# A nanobody against the FAD-binding domain of an electron transfer protein

The surface this nanobody covers is made mostly of beta strands, with a few loops around them. It belongs to the FAD-binding FR-type domain of the anthranilate 1,2-dioxygenase electron transfer component from Acinetobacter baylyi.

Target sequence: ETLKIATVVTGVELVSETTAILHLDASQHVKQLDFLPGQYARLQIPDTDDWRSYSFANRPNASNQLQFLIRLLPNGVMSNYLRERCQVGQTLIMEAPLGSFYLR

Starting nanobody: EVQLVESGGGLVEAGGSLRLSCVASGLTVSDLSMAWFRQVPGQEREFVSHISALIDYTYYADSVKGRFTISRDNAKNAMYLQMNELKPDDTAVYYCAAVVFILGSVDDPSSYDFWGQGTQVTVSS

Predicted starting complex, target first:
Amino acid sequence: ETLKIATVVTGVELVSETTAILHLDASQHVKQLDFLPGQYARLQIPDTDDWRSYSFANRPNASNQLQFLIRLLPNGVMSNYLRERCQVGQTLIMEAPLGSFYLR
Amino acid sequence: EVQLVESGGGLVEAGGSLRLSCVASGLTVSDLSMAWFRQVPGQEREFVSHISALIDYTYYADSVKGRFTISRDNAKNAMYLQMNELKPDDTAVYYCAAVVFILGSVDDPSSYDFWGQGTQVTVSS
């Protein structure tokens, strides 16, 4: 079942000009978020109606800590947010898990 | 208090291998964004390799890609740098660096809050 929950930014690692890792704390949702390999989340870019989809880079865990590998695009809305305005402690709204395709 | 202690440096002939260790206390290494930097006297610190918090995503400077491997051992609360096919240009003091909440570029020394004392690596021709 797809849930819509608030997450909190705990870090952004700008690995290269084309790759970032976004760390989110979803522990406001007290039940463990379960997802399968190949499933993804939709994240709302703050102060916009724009959403972007990203595959989970981590496995489900009891503390609901989440990581996403994000391709940074020139002038992309999420990319510019991550590079320029994202702060630890900010809320990102997430819809997850999504995707019917998975690896066995 | 947080401490990072490097070891494993030394003198080695070109083509040889060394394994550097960075043992942490005061923090759990799996929760840290960690990196290796190196410095030759009179030059700025140069990025070598990065390992991400939690998911162990790795990134390498072009000059070491394919020869060096960064890794983590949670049981020993340590990070390692396996250095193979060493060249005289790899001679430097190697530093372990870490941060709890990274917000910035992984190859920028200013992104890291904690630093070790350094360990000397000397590669002879």

Residues are numbered sequentially along each chain, without an antibody numbering scheme. At the start, the binder's CDR3 loop makes backbone hydrogen bonds with target V12 and L14, CDR2 lies over target V15, I21, Q67 and L69, and all three CDRs meet at target E13.

All structures and outcomes here are computed predictions about the interface, with no experiment behind them. Each trial mutates the best design so far, and only improvements are carried forward.

## CDR2 and the start of CDR3

Problem 1. True or false: with Y57H, the binder is predicted to bind less well than the starting design.

Solution. True, it is predicted to bind less well. In CDR2, Y57 rests against the hydrophobic target residues V15, I21 and L69. Histidine keeps I21 and L69 but loses V15, so its smaller, more polar ring probably covers this patch less fully.

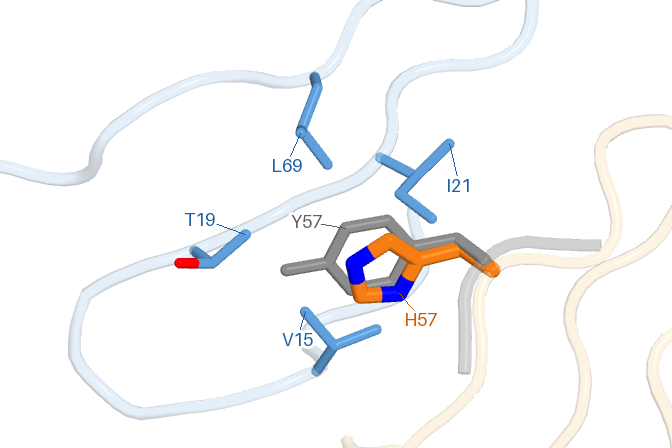
Y57H beside target V15, T19, I21 and L69, with the old side chain gray, the new one orange and target residues blue. Here and below, any dashes link polar atoms that lie close in one sampled model; the discussion ignores those that don't recur across predictions.

Problem 2. Assess whether L54I is likely to gain or lose affinity.

Solution. Likely neither; predicted affinity holds. Leucine and isoleucine at this CDR2 position both lean on target Q67, which seems indifferent to where the side chain branches.

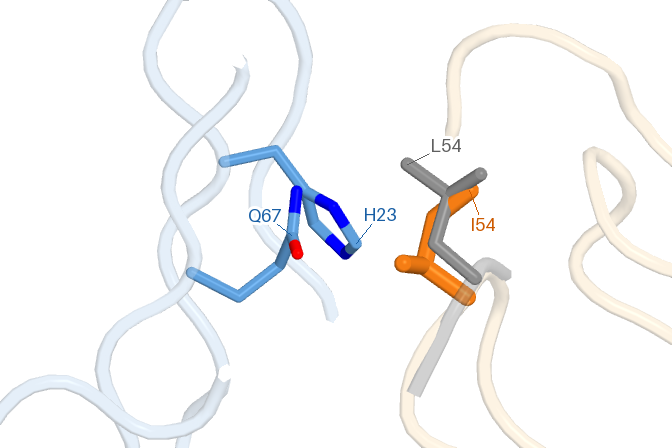
L54I beside target H23 and Q67.

Problem 3. What happens to binding if we go with F101L?

Solution. Very little; predicted binding is roughly unchanged. In CDR3, leucine meets target T10 as phenylalanine does, suggesting that this contact needs no aromatic ring.

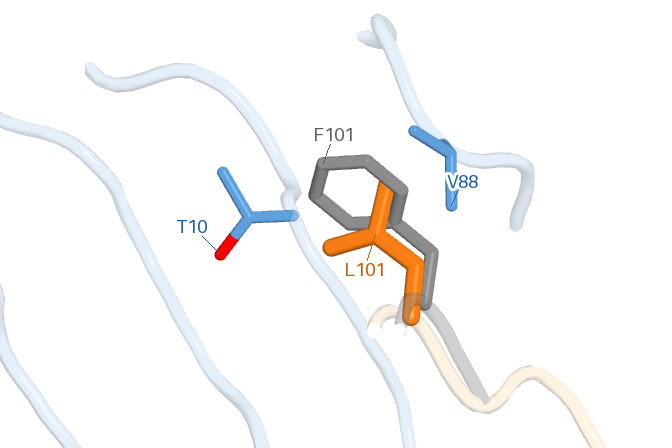
F101L near target T10 and V88.

## Around target E13

Problem 4. Does V106R hurt binding?

Solution. Yes, it hurts predicted binding badly. V106 in CDR3 sits against target E13 and V15 while its backbone hydrogen-bonds to that of target L14. With arginine, the binder cannot be placed reliably. A salt bridge to E13 might look attractive, but the long, charged side chain probably fits poorly in valine's place.

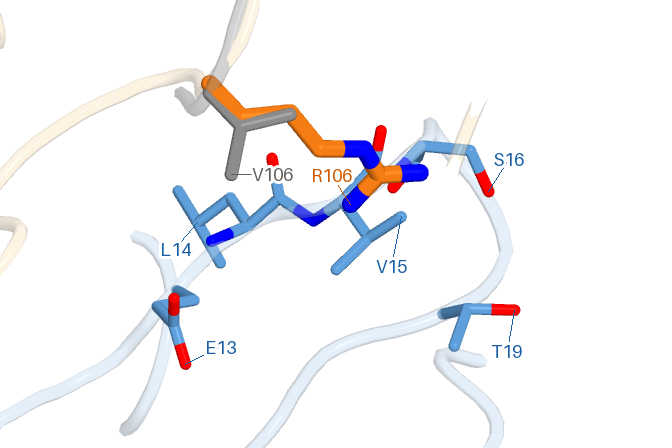
V106R overlaid on the earlier pose, with target E13, L14, V15, S16 and T19.

Problem 5. True or false: with S33W, predicted binding falls below that of the best design so far.

Solution. True, and by a wide margin. S33 in CDR1 hydrogen-bonds to target E13, whereas the tryptophan variant yields no dependable complex. Losing the hydroxyl and adding a bulky ring could both contribute.

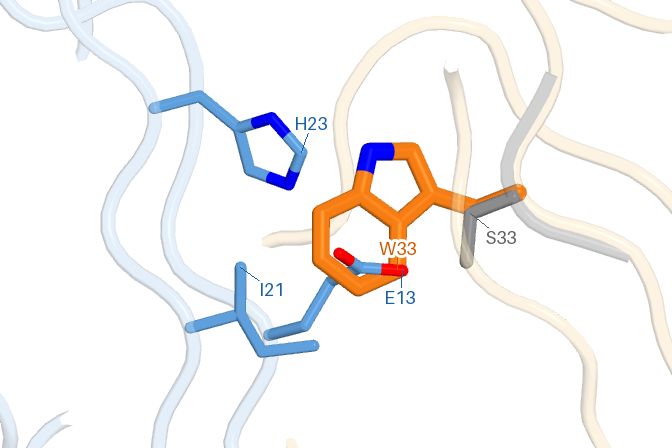
S33W overlaid on the earlier pose, with target E13, I21 and H23.

## The CDR2 face

Problem 6. Is Y57L likely to gain or lose affinity?

Solution. It is predicted to lose a great deal. Tyrosine spans target V15, I21 and L69, but with leucine the binding arrangement becomes uncertain. Hydrophobicity alone appears insufficient here, and the reach of a flat ring may matter.

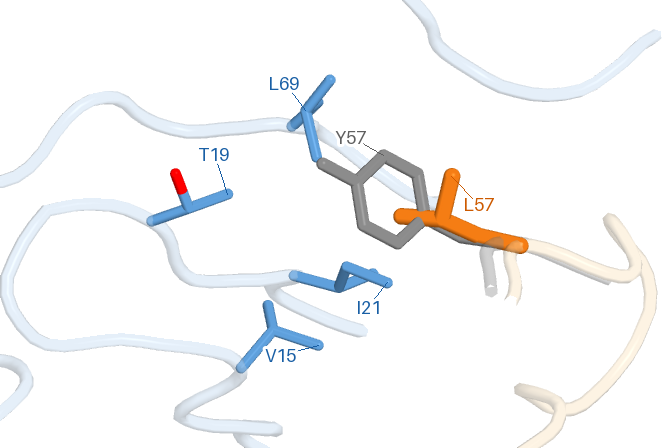
Y57L beside target V15, T19, I21 and L69.

Problem 7. What happens to binding with L54G?

Solution. Nothing much, according to the prediction. Leucine lies against target Q67, while glycine only grazes it. Since the whole side chain can go, that contact probably contributes little. The starting design remains the best design so far.

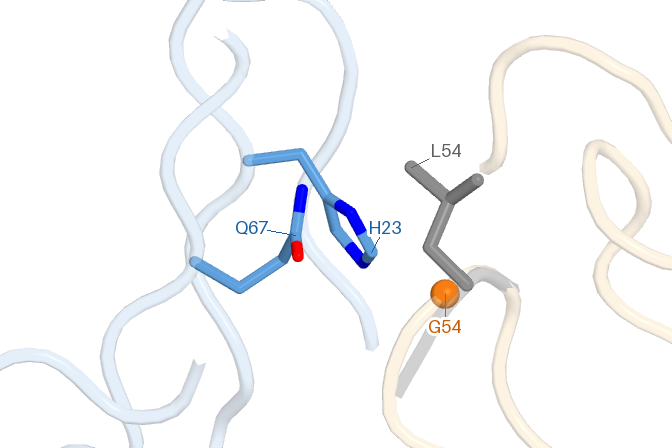
L54G beside target H23 and Q67.

## Along the target strand from T10 to S16

Problem 8. Does I102L hurt binding?

Solution. No, it is predicted to help, and I102L is carried forward. Both CDR3 residues touch target E13 and hydrogen-bond, backbone to backbone, with target V12. Elsewhere, binder I55 loses contact with target A57. These contacts do not explain the gain.

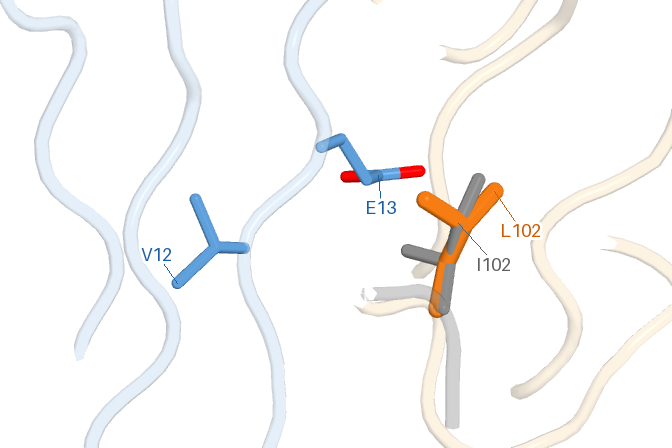
I102L beside target V12 and E13.

Problem 9. True or false: with L103W, the binder is expected to bind less well than the best design so far.

Solution. True, it is expected to bind far less well. In the current design, L103 in CDR3 nestles against target V12 and Q87. Tryptophan leaves no trustworthy placement, perhaps because its ring is too large to let the neighboring backbones pair.

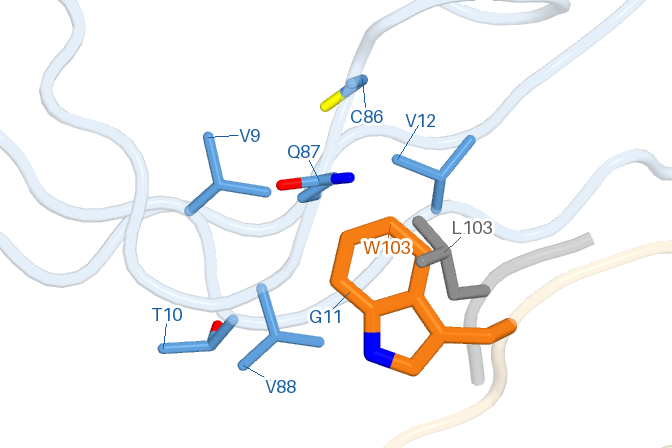
L103W among target V9 to V12 and C86 to V88.

Problem 10. Assess whether Y57I is likely to gain or lose affinity.

Solution. It is expected to lose affinity. Of the CDR2 tyrosine's target partners, V15, I21 and L69, isoleucine retains only I21. Binder Y59 also loses target S16, and binder L103 loses target Q87. Again, a smaller side chain seems unable to cover the patch.

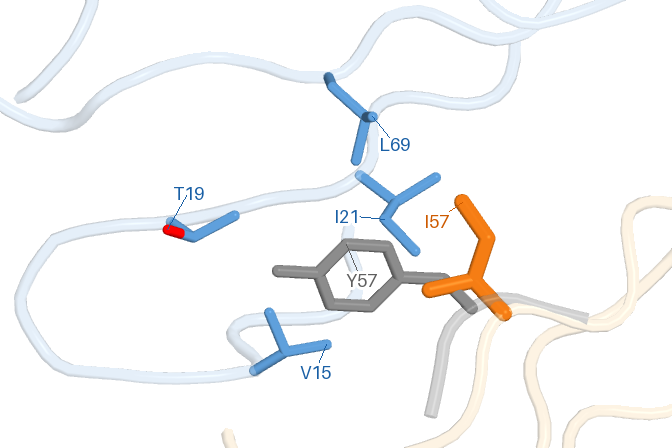
Y57I beside target V15, T19, I21 and L69.

Problem 11. What happens to binding if we go with L102N?

Solution. Predicted binding gets much weaker. L102 rests on target E13 and pairs with the backbone of target V12, but the asparagine variant has no convincing bound structure. The side chains are similar in size, so polarity is a plausible cause: an amide is costly to bury without hydrogen-bond partners.

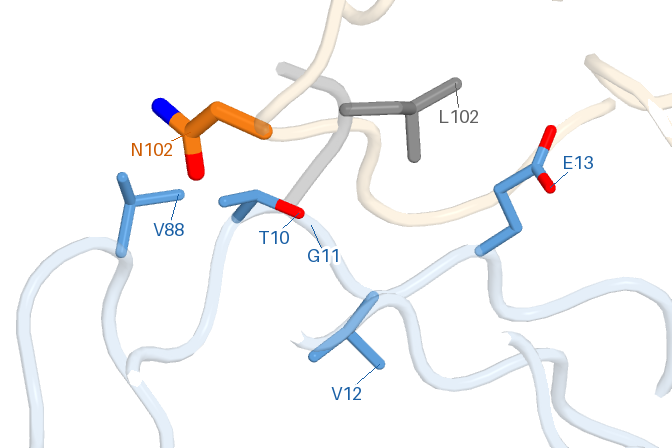
L102N beside target T10, G11, V12, E13 and V88.

Problem 12. Does S105W hurt binding?

Solution. No, it helps predicted binding, and S105W joins I102L in the best design so far. Serine at this CDR3 position hardly reaches target L14, whereas tryptophan lies across target L14, S16, E17 and R83. Binder Y57 also gains contact with target T19. The broad ring probably helps by covering surface that serine leaves open.

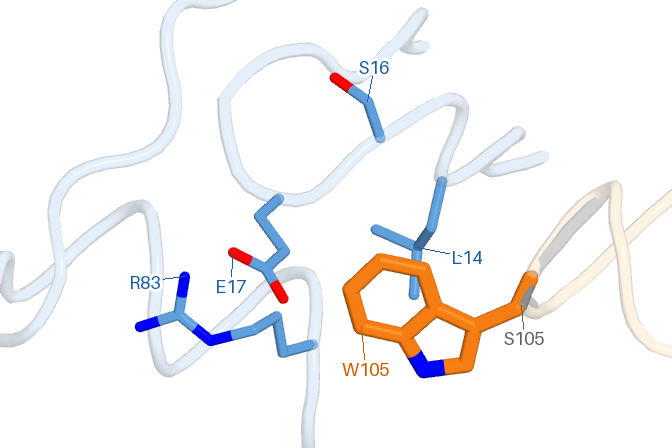
S105W beside target L14, S16, E17 and R83.

Problem 13. True or false: with L102P, predicted binding falls below that of the best design so far.

Solution. False; it is predicted to bind better, so proline replaces leucine and W105 stays. Proline keeps the contact with target E13 and the backbone bond to V12, and adds target G11 and H23. In CDR2, the backbone hydrogen bond of A53 moves from target E13 to Q67, and binder L54 gains target N58.

Proline has no backbone NH, but its carbonyl can still accept a hydrogen bond. Its nonpolar ring may both fit this surface more closely and steady the loop.

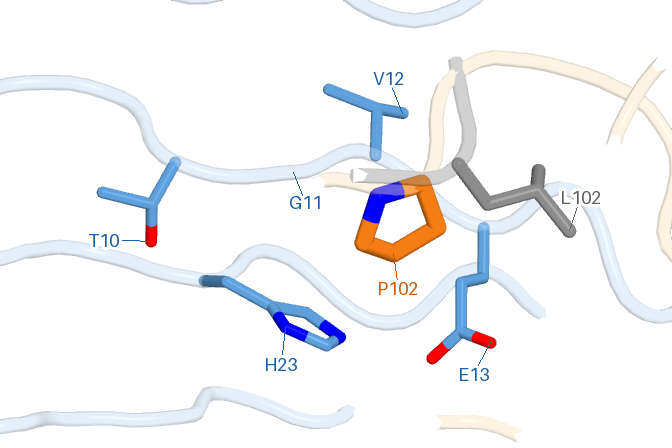
L102P beside target T10, G11, V12, E13 and H23.

Problem 14. Is V106T likely to gain or lose affinity?

Solution. It is predicted to lose affinity heavily. Valine contacts target E13 and V15 beside its backbone bond to target L14, while threonine leaves the binder's position unresolved. Threonine has nearly the same shape, with a hydroxyl replacing a methyl. Together with V106R, this suggests that the site needs a nonpolar side chain.

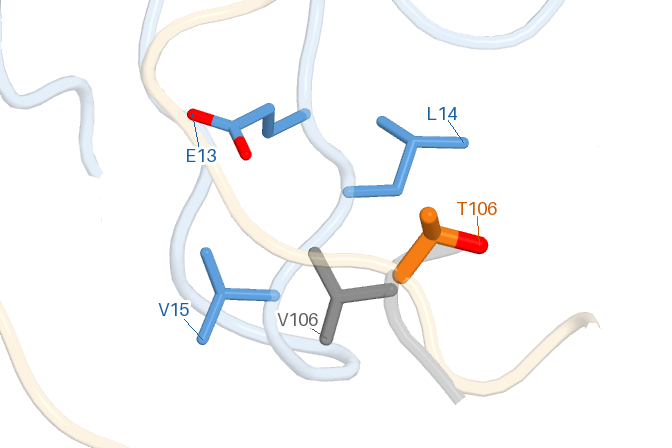
V106T overlaid on the earlier pose, with target E13, L14 and V15.

## CDR3 near target T10

Problem 15. What happens to binding with F101Y?

Solution. Predicted binding stays about the same, and F101 is kept. Phenylalanine now touches target T10 and V88, and so does tyrosine. The added hydroxyl brings no evident benefit.

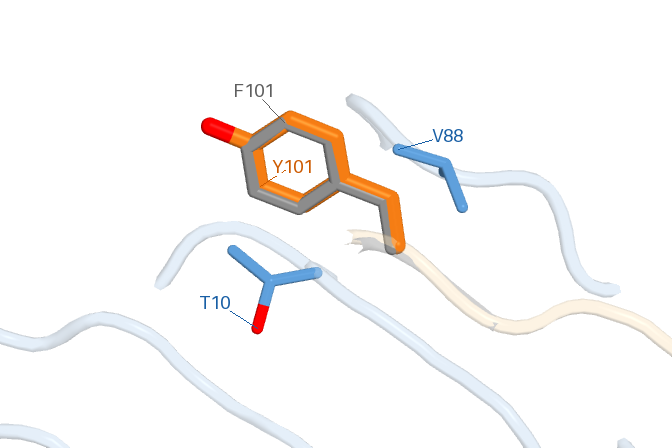
F101Y near target T10 and V88.

Problem 16. Does V100D hurt binding?

Solution. No, predicted binding is essentially unchanged, and V100 is kept. Valine only brushes target T10, and aspartate makes no lasting target contact. The charge is probably tolerated because it lies at the margin of the interface.

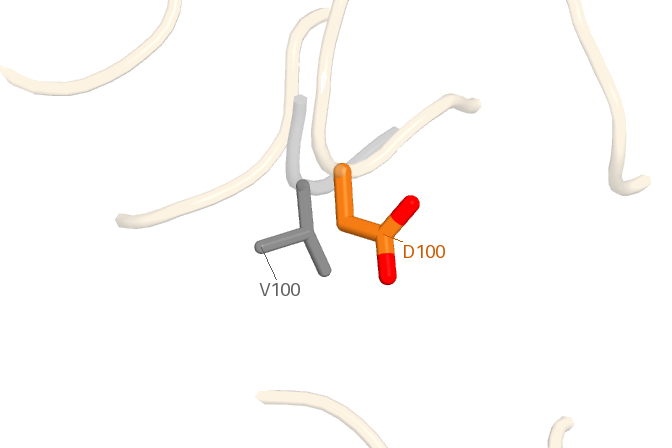
V100D, with no target residue close enough to be drawn.

## The whole interface

The best design overall is I102P+S105W, with the proline reached by way of leucine. It is predicted to bind far better than the starting design, and its interface is modelled with confidence.

Final nanobody: EVQLVESGGGLVEAGGSLRLSCVASGLTVSDLSMAWFRQVPGQEREFVSHISALIDYTYYADSVKGRFTISRDNAKNAMYLQMNELKPDDTAVYYCAAVVFPLGWVDDPSSYDFWGQGTQVTVSS

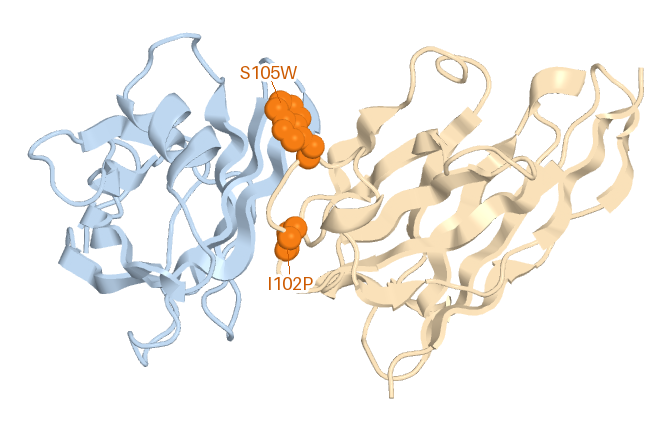
The final complex, with the target pale blue, the binder pale orange and the side chains changed by I102P+S105W as orange spheres.

The predictions favor a CDR3 whose backbone pairs with target V12 and L14 through binder positions 102, 104 and 106. Along this stretch they prefer a nonpolar residue at 102, with proline the best of those tried, leucine at 103, a broad tryptophan ring at 105 and valine at 106.

In the other loops, they favor tyrosine at binder position 57 over the target's hydrophobic V15, I21 and L69, and a small serine at 33 bonding to target E13. Binder H50, I55 and Y59 also contact the target, but no trial tests them. Binder positions 54, 100 and 101 accept the mutations tried without predicted gain.

The changes to avoid in the binder, on these predictions, are polar side chains at 102, polar or charged ones at 106, tryptophan's bulk at 33 or 103, and smaller substitutes for Y57.